The binder covered a patch of carbonic anhydrase from Candidatus Falkowbacteria where a helix, its following loop and a neighbouring stretch of chain present charged and hydrophobic side chains together.

Target sequence: MSHTCNSLLLTCIDFRFNEAIRDWAKEQGLIKDFDLVSLAGAQKNFLDEDTKSVALKQLEISSRLHGIKTVLLVAHQDCGAYGGSKAFASWDEEKAKYAEDLEKAESLIKERFSILAVRKLILTFDANMNVELKEILKP

Starting minibinder, 88 residues: GSEAEAEFLKAILGEDATINASVIVGAIMNKDPSEAARAKARAKVKAFFRKLPVLKGYSDESLDKLFELILKQQQLFVAEYEAEYGAQ

A model of the two together, with the target as the first chain:
Amino acid sequence: MSHTCNSLLLTCIDFRFNEAIRDWAKEQGLIKDFDLVSLAGAQKNFLDEDTKSVALKQLEISSRLHGIKTVLLVAHQDCGAYGGSKAFASWDEEKAKYAEDLEKAESLIKERFSILAVRKLILTFDANMNVELKEILKP
Amino acid sequence: GSEAEAEFLKAILGEDATINASVIVGAIMNKDPSEAARAKARAKVKAFFRKLPVLKGYSDESLDKLFELILKQQQLFVAEYEAEYGAQ
């Protein structure tokens, strides 16, 4: 029996966001329709020579075995791989850094595997410290 | 055999290009085995091949043959993976 899914979701190991990711995936109709990859630093793994081959291999395997068409790159606020929120002067600067790296990862993925679509998302804390997931759309 | 064909593809295309062609096939055809999906995969793989300097001057017929070898190797990869590790 052939097993296929539409997407691969790549996220960080940060446990604080697991429920929000699952809830978002459910709202999107992605349950039982995505491969999950959890790597410390998430999108940063495409930008580090020590981890790039592993990250790209997951995309290759999921494409060749499960027929994925879409990669969901999920960054998160207060990411330890970036030194946490304290490493930035503001959330605006922190968010801009994640957006920059998400775009670089998207470019690498599309250069290596031109057939794959990429969606870029950031997990954030709202004013009440609830977690929400927002998609970054290209201007 | 299939091992000789795999080595031929790697020798002609290189490993990265062979993998990319296989990814194109997987993304288009794994959910859709129809002749329309095969034609789409062929067109996309051949478009990718035409961007490769190492295939400059190859005839359309030669690119079709390379596509068929890619398709065969991709199908074997899926079958061998499922036989050894089960579906993931």

Binder helix 2 lay across target E60, S63, F113 and I115, the loop after it reached target T4 and G67, and helix 4 covered target R64 and L65. Every structure and every gain or loss in binding here was computed, and none was checked by experiment. Substitutions always refer to the binder, and the parent is the best design up to that point.

## Variant 1: F77 and Y81

F77→G + Y81→F altered helix 4, where F77 rested on target R64 and L65, and Y81 on L65. The variant was far inferior by the score and could not be placed reliably on the target. Glycine removes packing surface and weakens helices, making it the likelier cause.

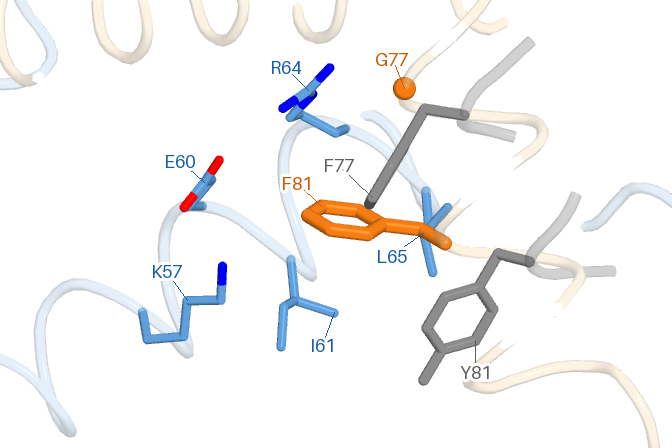
F77→G + Y81→F near target R64 and L65, with old side chains gray, new ones orange and target residues blue. These views use one predicted model apiece and draw its polar contacts as dashes; the discussion ignores those that don't recur across predictions.

## Variant 2: N20, A27 and Q74

In N20→P + A27→Q + Q74→D, N20 had hydrogen-bonded to the target R112 backbone, A27 had met target K69 and I115, and Q74 had bonded to both backbone and side chain of target R64. The set was predicted to be severely damaging, with no dependable binding mode. Proline may have distorted helix 2, and aspartate lacks glutamine's donor group.

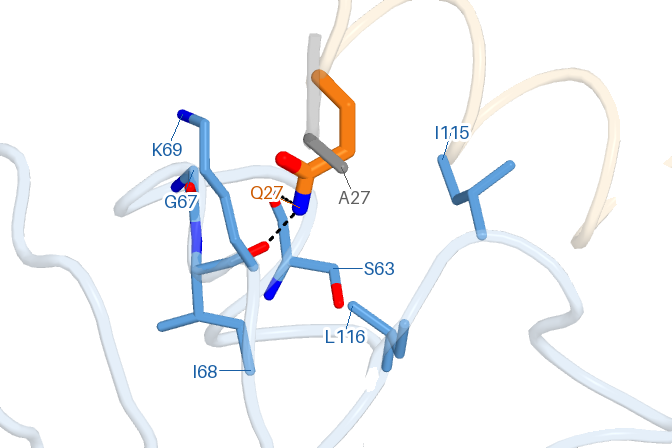
A27→Q beside target I68, K69 and I115.

## Variant 3: S22 and Y81

S22→D + Y81→F changed residues lying against target R64 and L65, respectively. It underperformed in silico, and its placement was uncertain. An acid near arginine looks attractive, but any benefit did not outweigh the pair's costs.

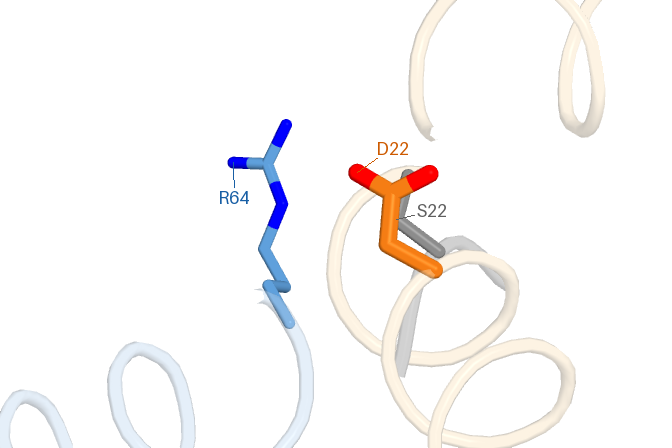
S22→D next to target R64.

## Variant 4: N20 and Q74

N20→Q + Q74→Y enlarged the amides that bonded to target R112 and R64. This was expected to hurt, and no convincing complex emerged. Hydrogen bonds need precise geometry, so either longer side chain may have overshot its partner.

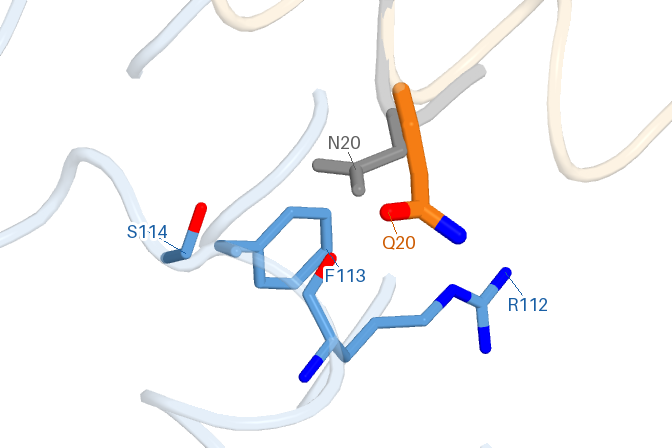
N20→Q facing target R112, F113 and S114.

## Variant 5: N30 and Q88

N30→D + Q88→F replaced a loop residue bonded to the backbone of target R64 and L65, and a terminal residue with no stable partner. The pair was predicted to be tolerated, without gain, so the parent stayed. D30 traded those bonds for a salt bridge to target K69, while F88 settled on target L65 and H66. Gains and losses apparently cancelled.

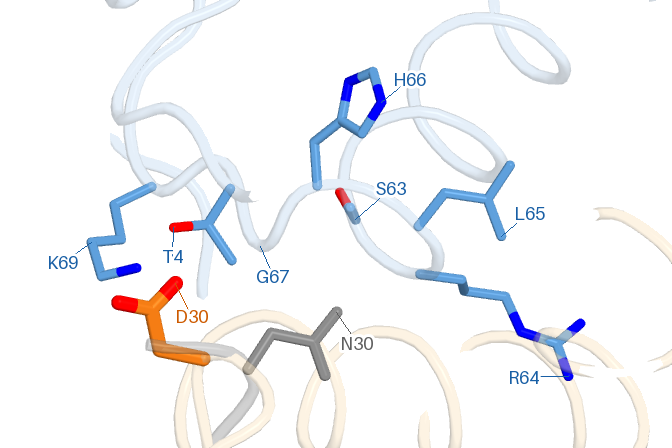
N30→D among target T4, R64, L65 and K69.

## Variant 6: Q74, Y81 and E82

Q74→P + Y81→N + E82→Y changed the residues that held target R64, leaned on L65 and grazed M1, respectively. It underperformed badly in silico and found no well-defined position. Proline probably disrupted helix 4 while removing the side-chain bonds to R64, and losing the ring at 81 may have added to the cost.

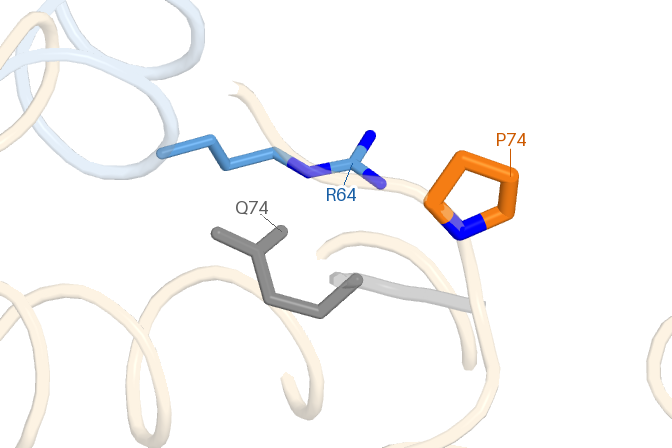
Q74→P at target R64, with the variant superimposed on the earlier design's pose.

## Variant 7: A4, N20 and A27

With A4→E + N20→D + A27→P, A4 had no lasting contact, N20 bonded to target R112, and A27 met target K69 and I115. The result was inferior by the score, its interface unresolved. Aspartate cannot donate a hydrogen bond to a backbone carbonyl, and proline suits helices poorly; either could have been responsible.

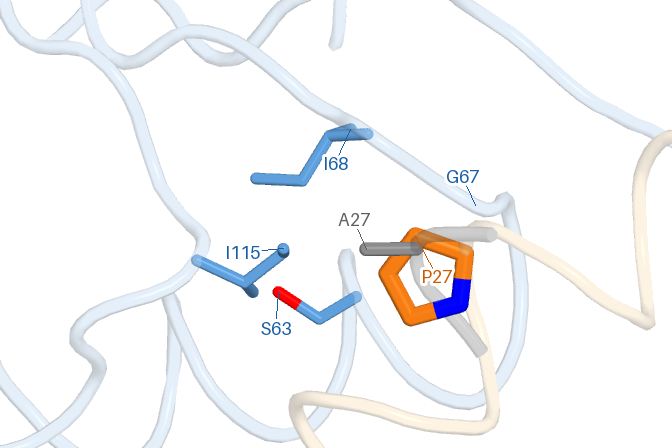
A27→P near target G67, I68 and I115, overlaid on the earlier design's pose.

## Variant 8: N30, K31 and V78

N30→H + K31→T + V78→D altered the loop's hold on target R64, L65, T4 and C5, along with V78's packing on L65. The combination was predicted to be damaging and gave no trustworthy complex. Putting a charge against leucine was one plausible cost.

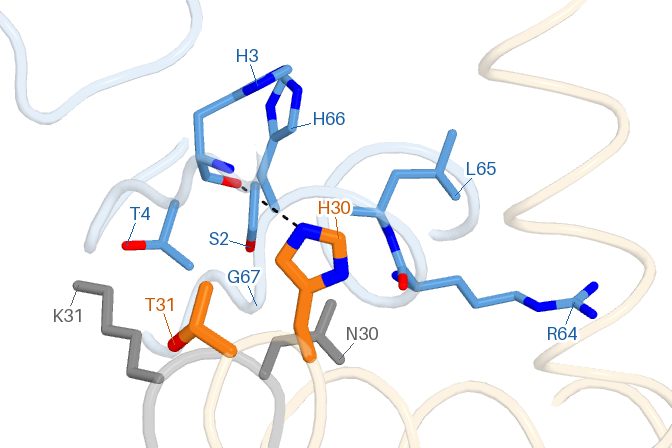
N30→H + K31→T near target T4, L65 and G67.

## Variant 9: G26 and K40

G26→A + K40→E changed a helix 2 glycine that only brushed target S63 and G67, and a helix 3 lysine without a steady partner. It outperformed the parent in silico and replaced it. A26 packed on target R64, while E40 made no lasting contact. Binder N20 gained packing on target R112 and F113, and V23 exchanged target E60 for L116, although A27 lost its bond to target K69. Alanine may have steadied the helix and filled a small gap, but was not tested alone.

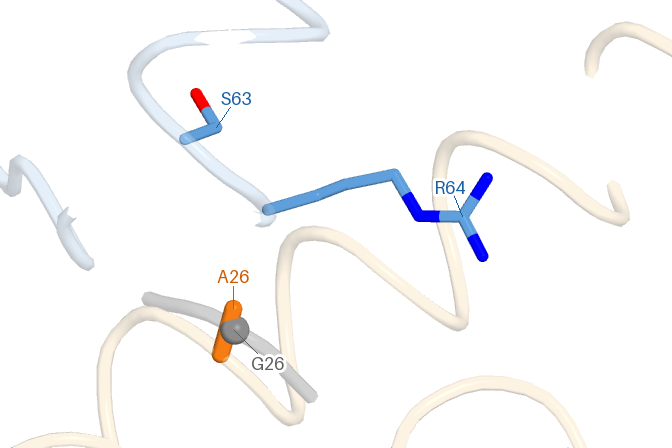
G26→A beside target S63 and R64.

## Variant 10: I19, S22 and F77

I19→K + S22→Q + F77→Y replaced residues touching target E60, R64, and R64 with L65, respectively. These were expected to hurt greatly, and the binding mode became uncertain. Lysine could in principle pair with E60, but the added bulk and polarity may not have fitted against the target helix.

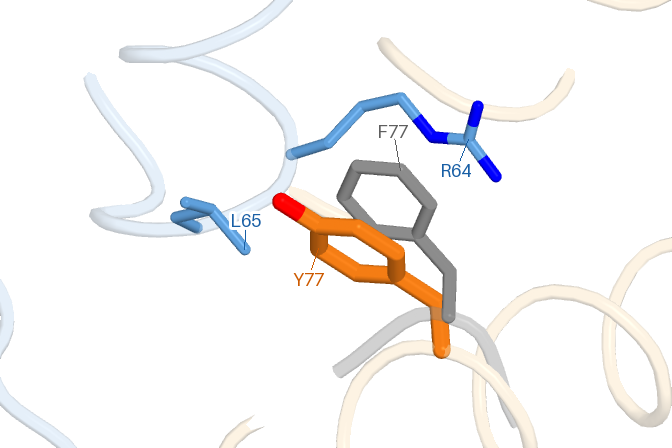
F77→Y by target R64 and L65, superimposed on the earlier design's pose.

## Variant 11: K31 and F77

K31→D + F77→M changed a lysine resting on target T4 and the ring covering target R64 and L65. By the score it was far inferior, with no reliable placement. Both ends of the interface changed together, leaving the cause unclear.

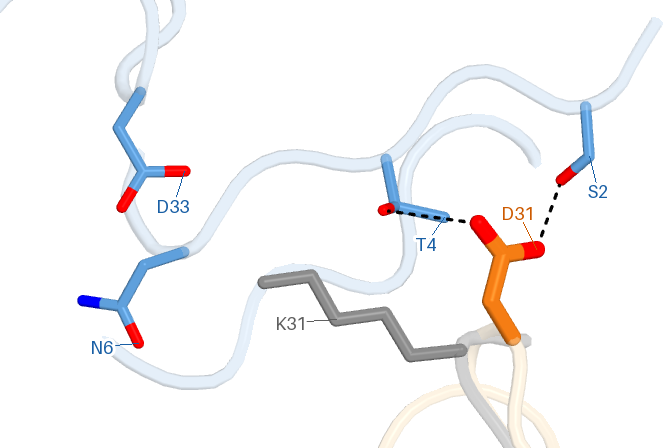
K31→D near target S2, T4 and N6.

## Variant 12: A27, N30 and F77

In A27→S + N30→K + F77→M, A27 had touched target I115, N30 target T4 and G67, and F77 target R64 and L65. The trio was predicted to be advantageous and became the parent. S27 kept I115 and bonded to target I68 and K69, K30 lay along target L65 and G67, and M77 retained R64. Binder S22 and A26 left R64, while Y81 gained packing on it and target I61, plus a bond to target K57. Flexible methionine may have let helix 4 reseat, though variant 11 showed that it did not guarantee a gain.

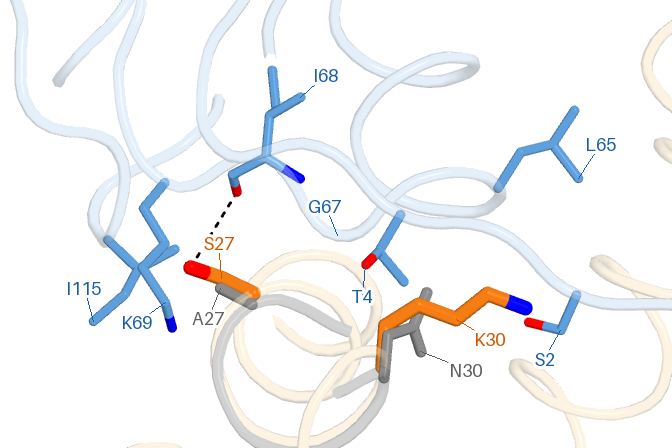
N30→K + A27→S along target L65, G67, I68, K69 and I115.

## Variant 13: S27 and M77

S27→P + M77→I replaced the serine engaging target I68, K69 and I115 and the methionine on target R64. It underperformed heavily in silico and lacked a credible pose. Proline at 27 again accompanied a loss, suggesting that this turn needed a regular backbone; branched isoleucine may also have fitted poorly.

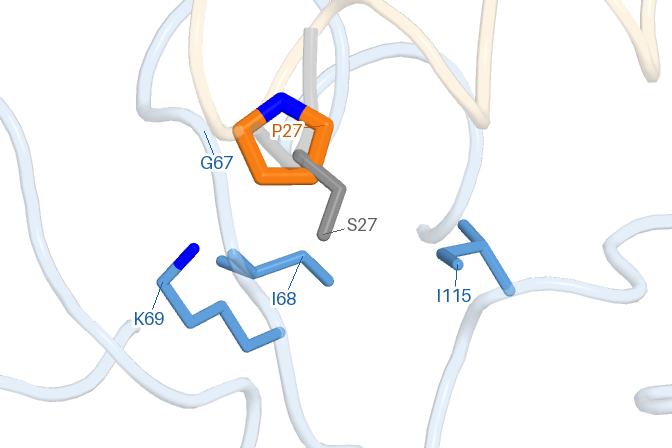
S27→P near target I68, K69 and I115, laid over the earlier design's pose.

## Variant 14: K31 and Q73

K31→D + Q73→E changed a lysine touching target T4 and C5 and a helix 4 glutamine with no consistent partner. This pair was superior by the score and was carried forward. D31 kept T4, and E73 formed a salt bridge with target R64. Binder N20 gained bonds to the target E111 and R112 backbone, and I19 reached target F113. The salt bridge was the most natural explanation, though not isolated. Both substitutions of variant 11 were now in the parent, so their effects evidently depended on context.

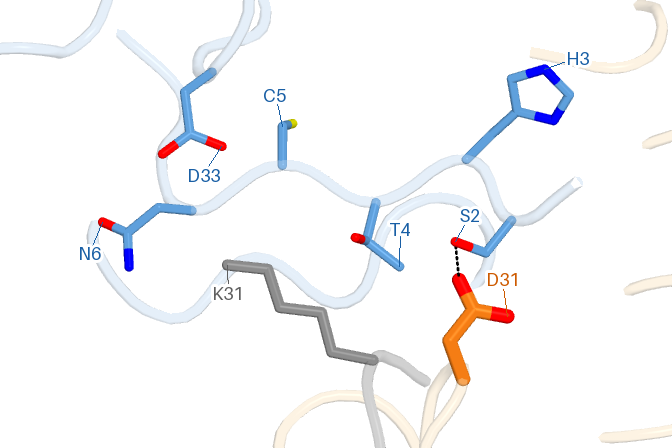
K31→D beside target T4, C5 and N6.

## Variant 15: S27 and D31

S27→A + D31→R altered residues meeting target K69 and I115, and target T4, respectively. The pair was expected neither to help nor to hurt, and the parent was retained. A27 preserved both contacts, R31 bonded to the target L65 backbone, and binder I19 lost target F113. Neither the hydroxyl at 27 nor the acid at 31 seemed essential.

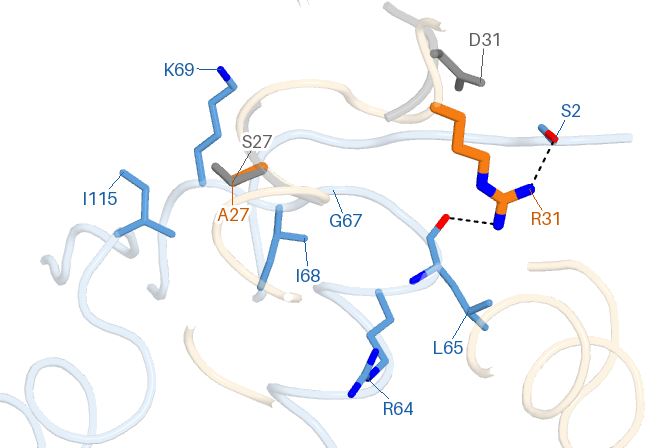
S27→A + D31→R near target L65, K69 and I115.

## Variant 16: N20, K30 and Q88

For N20→M + K30→M + Q88→N, N20 had bonded to target E111, R112 and S114, K30 had rested on target T4, L65 and G67, and Q88 had bonded to target H3. The set was predicted to be highly damaging. M30 kept the packing and added target H66, but M20 only leaned on R112, N88 lost H3, and binder Q74 lost its bond to the target R64 side chain. Hydrophobic contact probably could not replace the missing hydrogen bonds, especially those of N20.

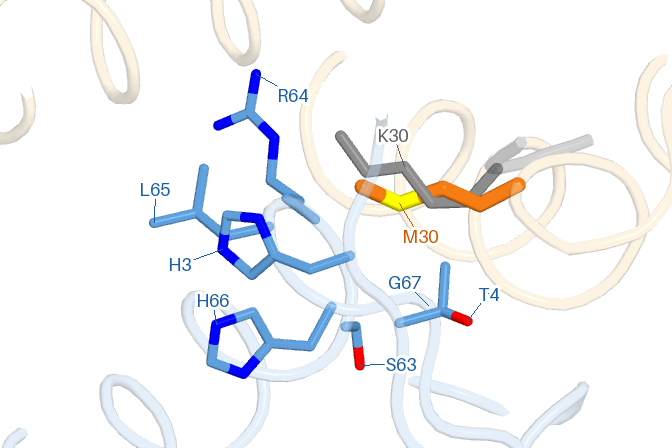
K30→M against target T4, L65, H66 and G67.

## Variant 17: S27, E73 and V78

S27→A + E73→P + V78→L changed the serine at target K69 and I115, the glutamate paired with target R64, and the valine packed on R64. The variant was far inferior by the score and could not be docked with confidence. A27 had been tolerated before, so suspicion fell on proline, which removed the salt bridge and probably strained helix 4, or on the larger leucine.

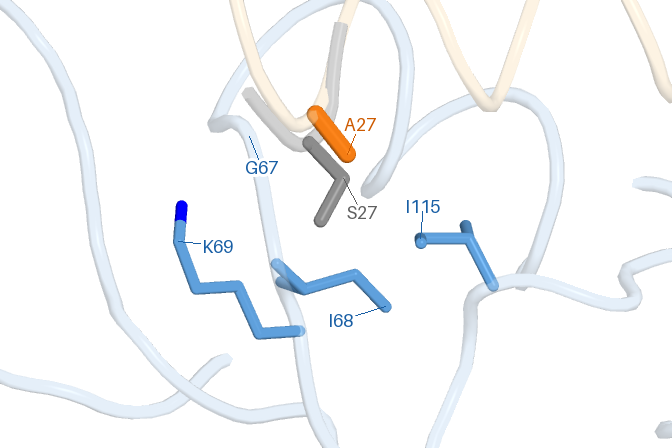
S27→A by target G67, I68, K69 and I115.

## The design and its target

The best design was variant 14, carrying G26→A + A27→S + N30→K + K31→D + K40→E + Q73→E + F77→M. It was far superior to the start by the score, with a confidently modelled interface.

Final sequence: GSEAEAEFLKAILGEDATINASVIVASIMKDDPSEAARAEARAKVKAFFRKLPVLKGYSDESLDKLFELILKEQQLMVAEYEAEYGAQ

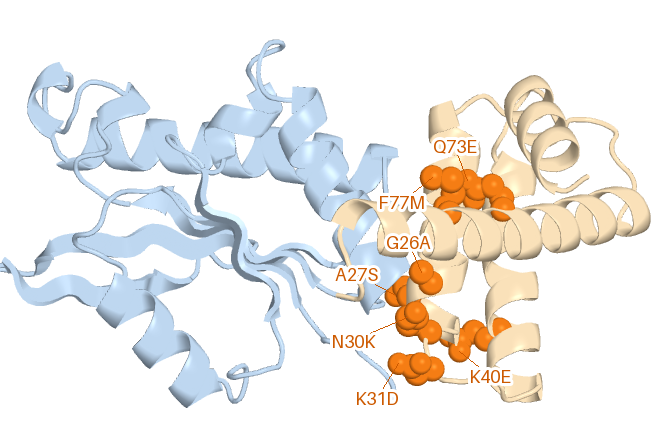
The whole final complex, with the target pale blue, the binder pale orange and side chains that differ from the start as orange spheres.

The predictions favored surrounding target R64 with an acid at binder 73, glutamine at 74, and packing from M77, V78 and Y81. Tyrosine suited 81, its ring covering target I61 and L65 and its hydroxyl able to bond with target K57 and E60.

On helix 2, they favored asparagine at 20 for the target E111–S114 backbone, an acid at 16 for target R112, and aliphatic residues at 19, 23 and 24 for target F113, I115 and L116. Small side chains suited 26 and 27, while loop positions 30 and 31 accepted either charge in the right context.

The predictions argued against proline in either contact helix, glycine at 77, and replacing N20 or Q74, although each of these was only ever tested alongside other substitutions.